User: An arginine on a target helix, with a leucine-bearing loop nearby, marks this site on a HAD-superfamily hydrolase (subfamily IA, variant 3) from Thermotogaceae. How does a 92-residue minibinder meet it?

Target: MKLIIFDVGGVVCSNTSVVDHLSSYLNLSRKQFLDFAYQSGLHKLQEGKVCVKDFWEKFSELYGKTIEEDLWAKFFKPDLIVETVEIILELKKKHRIVAGTNTIESHYKIHTARNDYRFFDSIYASHIIGISKPDTRFFNHILEKEKVKPEDTVFIDDTSENVESAAKLGIKSILFTSAQELRRQLPLIL

Starting binder: SEEEEDDRMLRELFAALEADPDSDEFQILLARLTNVLQPDFDIESWRYFQGLIAQAVEIARAGGGRSPISGLSLDEILDELMAHTRRVRAAR

Structure prediction before any mutation:
């Protein structure tokens, strides 16, 4: 039996990036939106160190107009990637399956209301634990909480920087490109 | 029609549920149905939907009977899910 850590966005769920929708809605380029978002504390938001209301208040100051609703929630319309769910259901028969996700409270609440997390034995969300990928402390937190060694752990994420960070700790890591490719790679490392 | 397809999906889900509430088939059908239905539901109406699904799962695990929460049988829960879905779609 192994611990298997799944990323959520781009792996278990699709339609999880709202940046293009937000930038279009606000009549900003993608770069302008991200510049304002990071100045407003997007990294802190992902680690639960600033609340959504304070994020939008700061963003409104930079943008020059008041934003009165949570736009992170407004445009978040995730879908389950059923082919990945199929793989998770098979793996749960022999392994412990957890989520390791960079997220924000707004998106976490929507996933929870949709019951998208029901497949996982536990959820490690950056805004709750206060640490985000690719910080190696994110993975060490999970290993300590789960009481498992890196060599008994697999990590699956669609972001190469996150995969590389987990690999530095000796965690067998897979860069996710599709459920089909994941099916091909898993037997080689389990 | 959209209503006919919704009803078909819910009946298929409940057939899988009655056969085995812990099956992969039930979970896969629920995932597909979530993708199709949830976008038209607000959080409160989806929580109600999910509550009825949870009650149905517990009835199926018990081998039949009625929910201790609502008093509904599986057939009555299926009917209520169909009616609730129609109400949500009509309000779009």
């Amino acid at each position: 039996m192994k611990l298997i850590i799944f990323d959520v966005g781009g792996v278990v769920c699709s339609n999880t990036s709202v940046v293009d929708h937000l930038s279009s809605y606000l009549n900003l380029s993608r770069k302008q939106f991200l510049d304002f978002a990071y100045q407003s504390g997007l990294h802190k938001l992902q680690e639960g160190k600033v609340c959504v209301k304070d994020f939008w208040e700061k963003f409104s100051e930079l943008y020059g107009k008041t934003i009165e609703e949570d736009l992170w929630a407004k445009f978040f319309k995730p879908d389950l990637i059923v082919e990945t769910v199929e793989i998770i259901l098979e793996l749960k028969k022999k392994h412990r399956i957890v989520a390791g996700t960079n997220t924000i409270e707004s998106h976490y609440k929507i996933h929870t209301a949709r019951n998208d997390y029901r497949f996982f034995d536990s959820i490690y969300a950056s805004h709750i634990i206060g640490i985000s990928k690719p910080d190696t402390r994110f993975f060490n937190h999970i290993l300590e909480k789960e009481k498992v060694k890196p060599e008994d752990t697999v990590f699956i994420d669609d972001t190469s920087e996150n995969v590389e960070s987990a690999a530095k700790l000796g965690i067998k890591s897979i860069l996710f490109t599709s459920a089909q490719e994941l099916r091909r790679q898993l037997p080689l490392i389990l | 029609s959209e209503e006919e397809e919704d009803d078909r999906m819910l009946r298929e889900l409940f057939a899988a549920l009655e056969a085995d509430p812990d099956s992969d088939e039930f979970q896969i059908l629920l995932a597909r149905l979530t993708n199709v239905l949830q976008p038209d539901f607000d959080i409160e109406s989806w929580r109600y939907f999910q509550g009825l699904i949870a009650q149905a799962v517990e009835i199926a695990r018990a081998g039949g009977g009625r929910s201790p929460i609502s008093g509904l049988s599986l057939d009555e829960i299926l009917d209520e899910l169909m009616a609730h879905t129609r109400r949500v779609r009509a309000a779009r």

Reply: That arginine, the target's R118, takes a hydrogen bond from binder Q27. The binder's second helix runs past target L89, V82 and L80, while its third reaches A113 and R114. Every structure and outcome here is a computational prediction, not a measurement. Each mutant is compared with the template, the best design so far.

User: What does L30→R/N35→Q/I43→E do?

Reply: Predicted binding is far weaker, and the binder has no reliable placement. In the template, L30 rests on target R118, N35 hydrogen-bonds to the backbone of target L80, and I43 grazes target A113. Arginine beside arginine could repel, but the three effects cannot be separated.

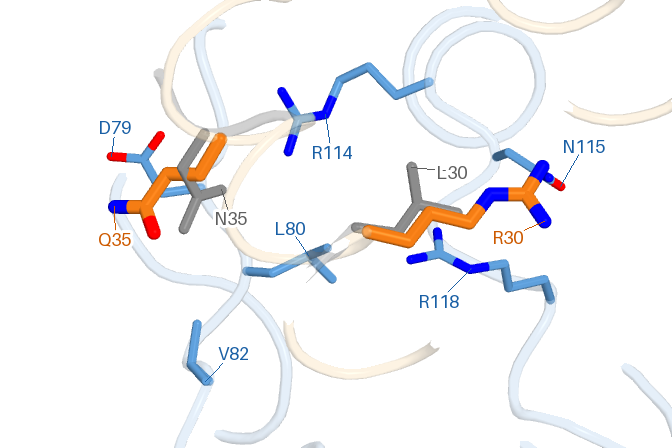
N35→Q and L30→R are overlaid on the template's pose near target L80 and R118, with old side chains gray, new ones orange and target residues blue. These views use one predicted model apiece and draw its polar contacts as dashes; the text goes by what most predictions agree on, which may be fewer bonds.

User: And T34→E, in the second helix?

Reply: It is predicted to destabilize the complex. Threonine only brushes target R114, whereas glutamate forms a salt bridge with R118, and binder Q50 gains a hydrogen bond to the target's A113 backbone. However, binder L30 loses its packing on R118, which may cost more than the new bonds repay.

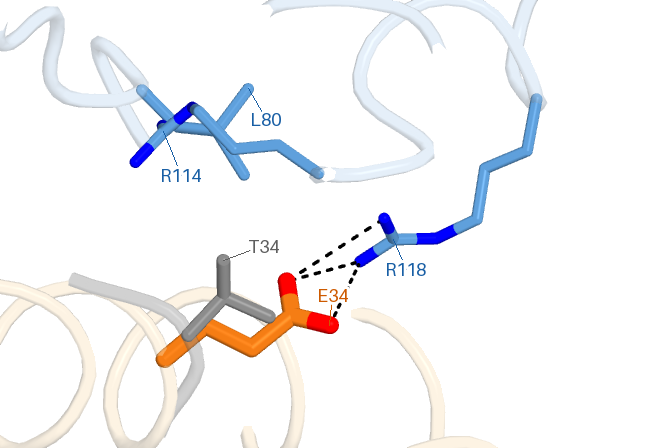
T34→E is shown with target L80, R114 and R118.

User: What about N35→E alone?

Reply: The modelled interface deteriorates sharply, leaving no dependable pose. Asparagine fits against target D79 and L80 and bonds to the L80 backbone. Glutamate is longer, cannot donate a hydrogen bond and brings negative charge near D79, any of which could spoil that fit.

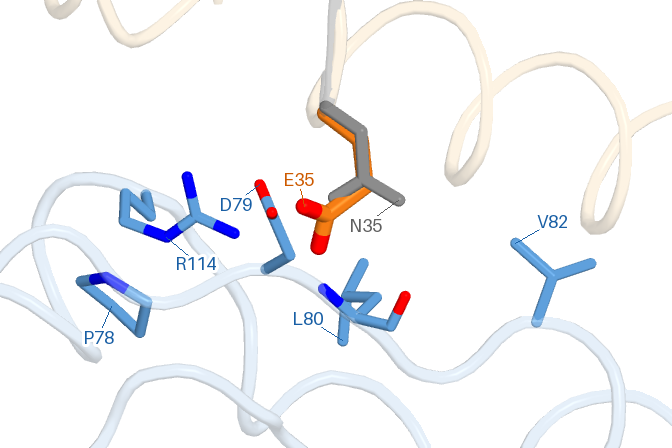
N35→E is overlaid on the template's pose beside target D79 and L80.

User: How does D24→G fare?

Reply: Predicted affinity is lower. Aspartate, early in the second helix, lies against target L89 and forms a salt bridge with K93. Glycine loses the bridge and hardly reaches L89, and new packing of binder I28 on target V82 and V85 apparently does not compensate.

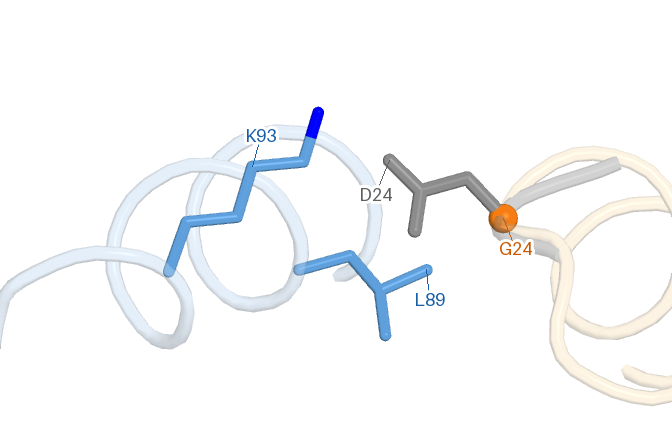
D24→G is shown with target L89 and K93.

User: And D24→S/L30→R/R32→L?

Reply: This is predicted to be very harmful, and no trustworthy pose emerges. It removes the charges that pair binder D24 with target K93 and binder R32 with target E86, and again puts arginine near target R118. No single mutation can be blamed.

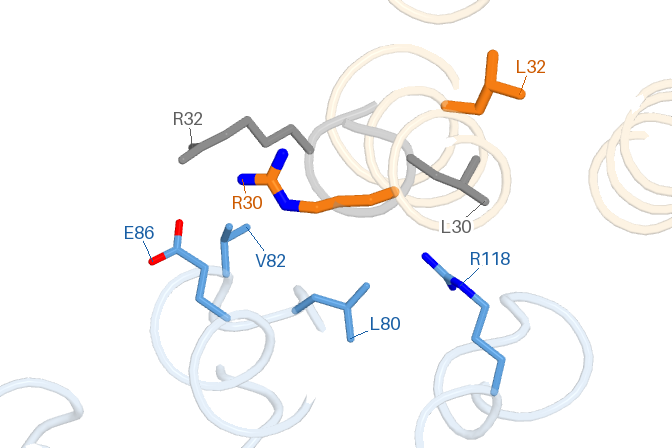
L30→R and R32→L are overlaid on the template's pose near target V82, E86 and R118.

User: What happens with Q27→P?

Reply: Predicted binding is stronger, so this mutant becomes the template. Proline keeps the contact with target L89 but gives up the hydrogen bond to R118. Elsewhere, binder Q38 moves from target R114 to K77, while I43 and W46 gain packing on target I110 and A113. The benefit may come from this reseating of the third helix.

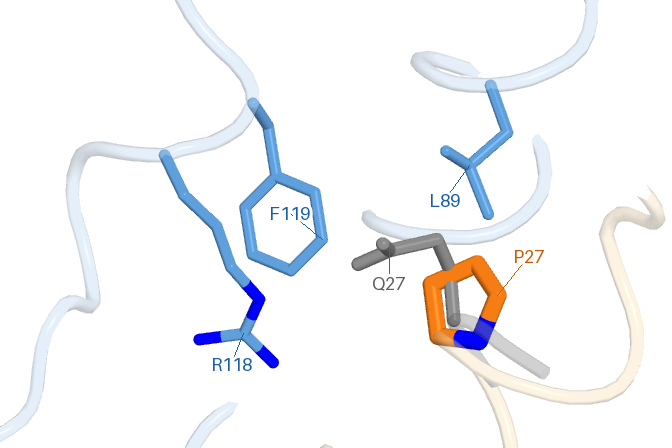
Q27→P is shown with target L89, R118 and F119.

User: What does D7→E/R47→E/Q50→M do?

Reply: It is predicted to destabilize the complex greatly. Binder position 7 has no lasting target contact either way, and position 47 still touches target A113. Methionine at 50 keeps the packing on target N115 but loses glutamine's packing and backbone hydrogen bond at R114. Binder Q38 returns to R114 and W46 bonds to its backbone, while the recent contacts with K77, I110 and A113 vanish. A less favorable seating may be responsible.

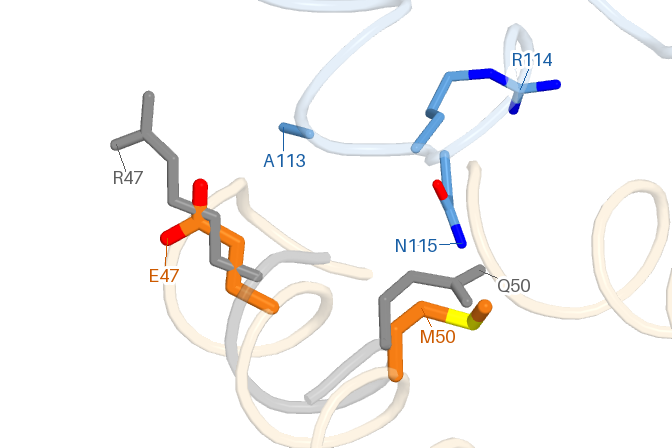
Q50→M and R47→E are shown with target A113, R114 and N115.

User: And P27→V/F41→E/Q50→E?

Reply: The modelled interface deteriorates. Valine adds a contact with target F119, and loop residue E41 forms a salt bridge with target K77, which phenylalanine only grazes. E50 bonds to target N115 and pairs with R118, but lacks the bond to the R114 backbone. Binder Q38 and R47 also leave target K77 and A113. These losses may outweigh the new charge pairs.

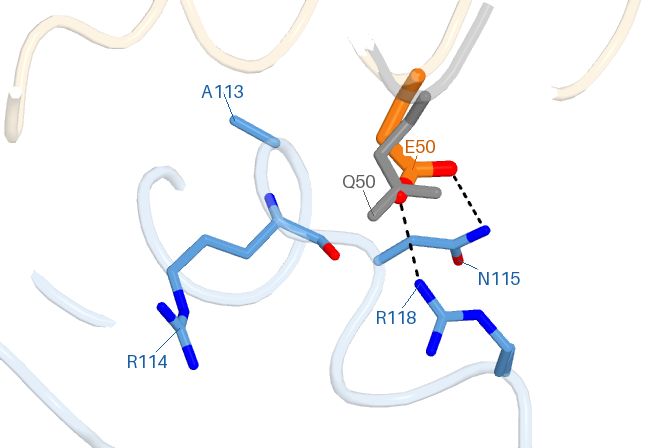
Q50→E is shown with target R114, N115 and R118.

User: What about D24→N?

Reply: Predicted affinity is much lower. Asparagine has nearly the shape of aspartate and still meets target L89, but the salt bridge to K93 is gone. Binder Q38 swings back to target R114, and I43 and W46 lose their packing on I110 and A113. Together with the glycine mutant, this suggests that the negative charge matters.

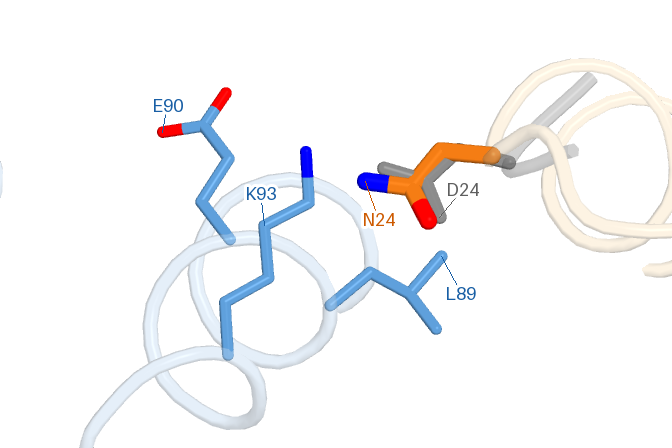
D24→N is shown with target L89, E90 and K93.

User: How does A31→H/Q38→M/Q50→N fare?

Reply: Predicted binding is much weaker, with the pose uncertain. Binder A31 lightly touches target L80, V82 and R118, so histidine may crowd them. Methionine removes the polar group near target K77, and the shorter asparagine may not reach the R114 backbone. Their individual shares are unknown.

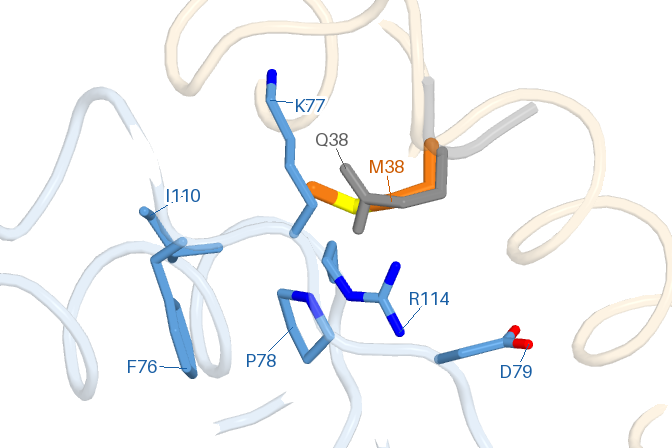
Q38→M is shown with target K77, D79 and R114.

User: And D24→M/I28→E/T34→Q?

Reply: The set is predicted to be very harmful, and the binder finds no convincing position. Methionine cannot pair with target K93. Glutamate replaces an isoleucine lying on target L89 and E86, where it could be repelled, and glutamine lengthens a side chain already against L80. Any of these may contribute.

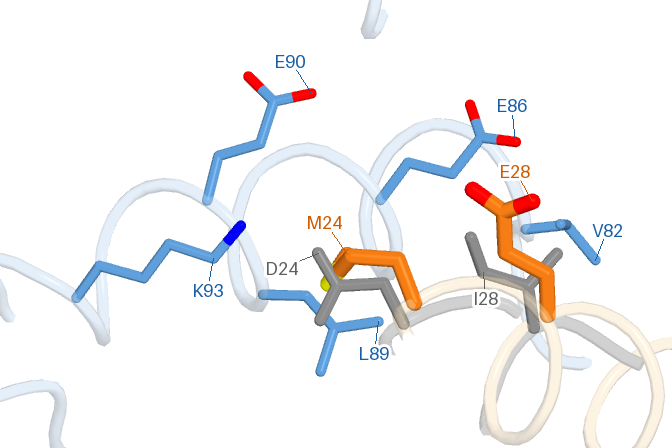
D24→M and I28→E are overlaid on the template's pose near target E86, L89 and K93.

User: What does N35→G/Q38→L/I43→V do?

Reply: Predicted affinity drops steeply, and the placement is unreliable. Glycine has no side chain to bond to the target's L80 backbone, leucine offers nothing polar near K77, and valine trims a residue nestled against K109, I110 and A113. The result fits a need for N35 without isolating it.

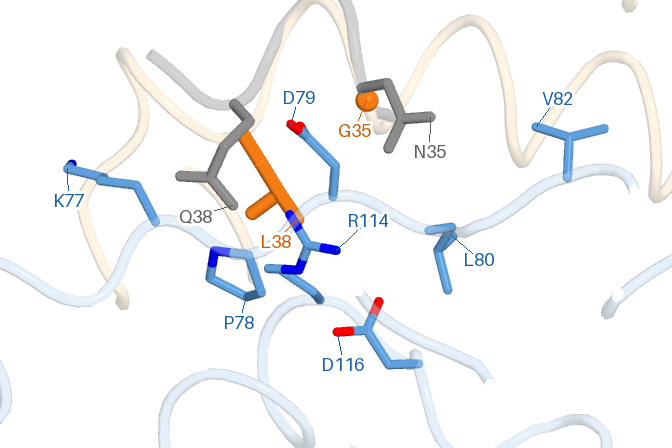
Q38→L and N35→G are overlaid on the template's pose near target K77, D79 and L80.

User: What about I28→Y/A31→L/T34→S?

Reply: The modelled interface deteriorates badly, with no credible pose. Tyrosine and leucine add bulk where binder I28 meets target E86 and L89 and where A31 faces L80 and V82. Serine drops a methyl group beside L80. Crowding is plausible but unproven.

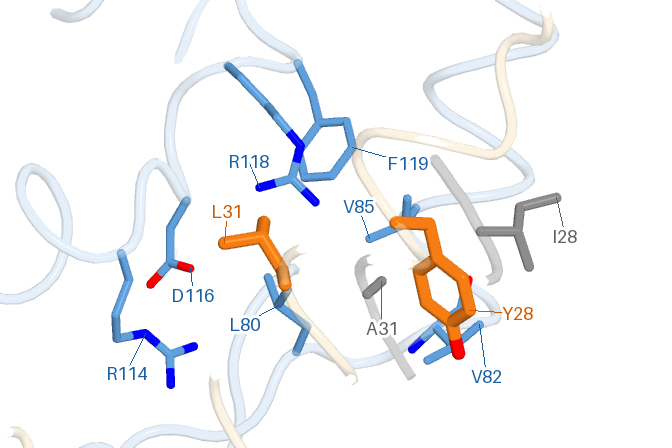
A31→L and I28→Y are overlaid on the template's pose near target L80, V82 and R118.

User: And F41→D, in the loop?

Reply: Predicted binding is weaker. Phenylalanine brushes target K77, and aspartate merely brushes K74 and K77, forming no salt bridge. Binder L30 and Q38 lose their packing on target R118 and K77, though the contacts do not show why.

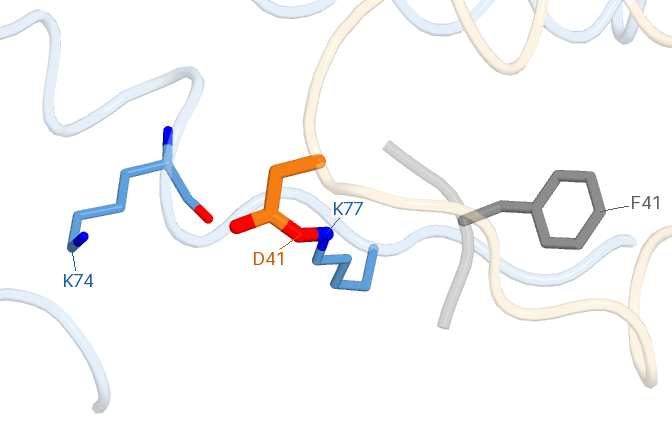
F41→D is shown near target K74 and K77, with the old binder overlaid on the new pose.

User: What happens with P27→Q/Q38→T/A54→G?

Reply: This is predicted to stabilize the complex, and all three mutations enter the template. Q27 regains its hydrogen bond to target R118. Threonine at 38 keeps the packing on target K77 and adds hydrogen bonds to D79, R114 and the P78 backbone, while the binder's F41 backbone bonds to K77. Position 54 has no lasting target contact before or after. The small hydroxyl side chain seems well suited to this polar spot, but its contribution is not isolated.

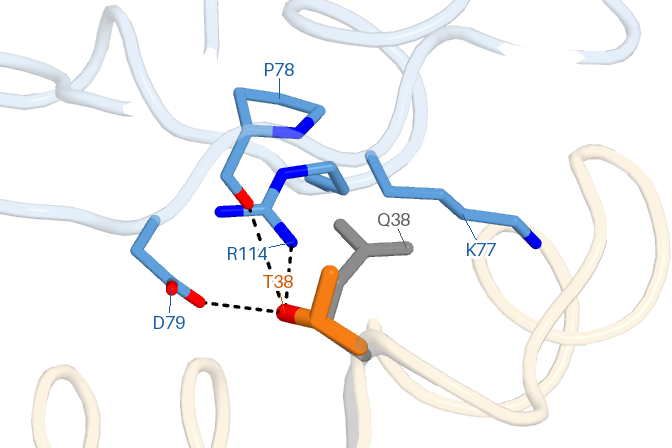
Q38→T is shown with target K77, P78, D79 and R114.

User: Which design is best overall?

Reply: That last mutant, which differs from the start only by Q38→T/A54→G. Its predicted binding is far stronger than the start's, and its interface is modelled with confidence.

Final binder: SEEEEDDRMLRELFAALEADPDSDEFQILLARLTNVLTPDFDIESWRYFQGLIGQAVEIARAGGGRSPISGLSLDEILDELMAHTRRVRAAR

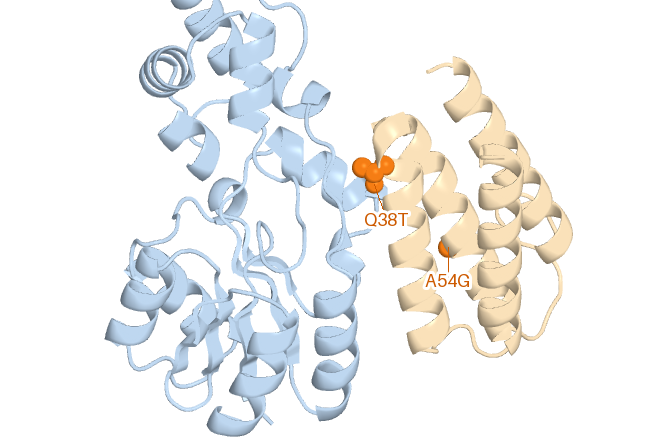
The whole final complex shows the target in pale blue and the binder in pale orange, with side chains that differ from the start as orange spheres.

User: So what does this target want from a binder?

Reply: The predictions favor aspartate at binder position 24, opposite target K93, and asparagine at 35, bonding to the L80 backbone. Single mutations support both. The best design also uses threonine at 38 to link the target's K77–D79 loop with R114, and glutamine at 50 for the R114 backbone. Position 27 packs on target L89 as either glutamine or proline.

Around these bonds, the favored packing puts binder I28 on target V82 and L89, L30 on R118, T34 on L80, and I43 and W46 around A113. The predictions argue against neutralizing position 24 or placing acids at 34, 35 or 41, and less firmly against arginine at 30 or bulk at 31. A new salt bridge appears to be a poor trade when existing packing is lost with it.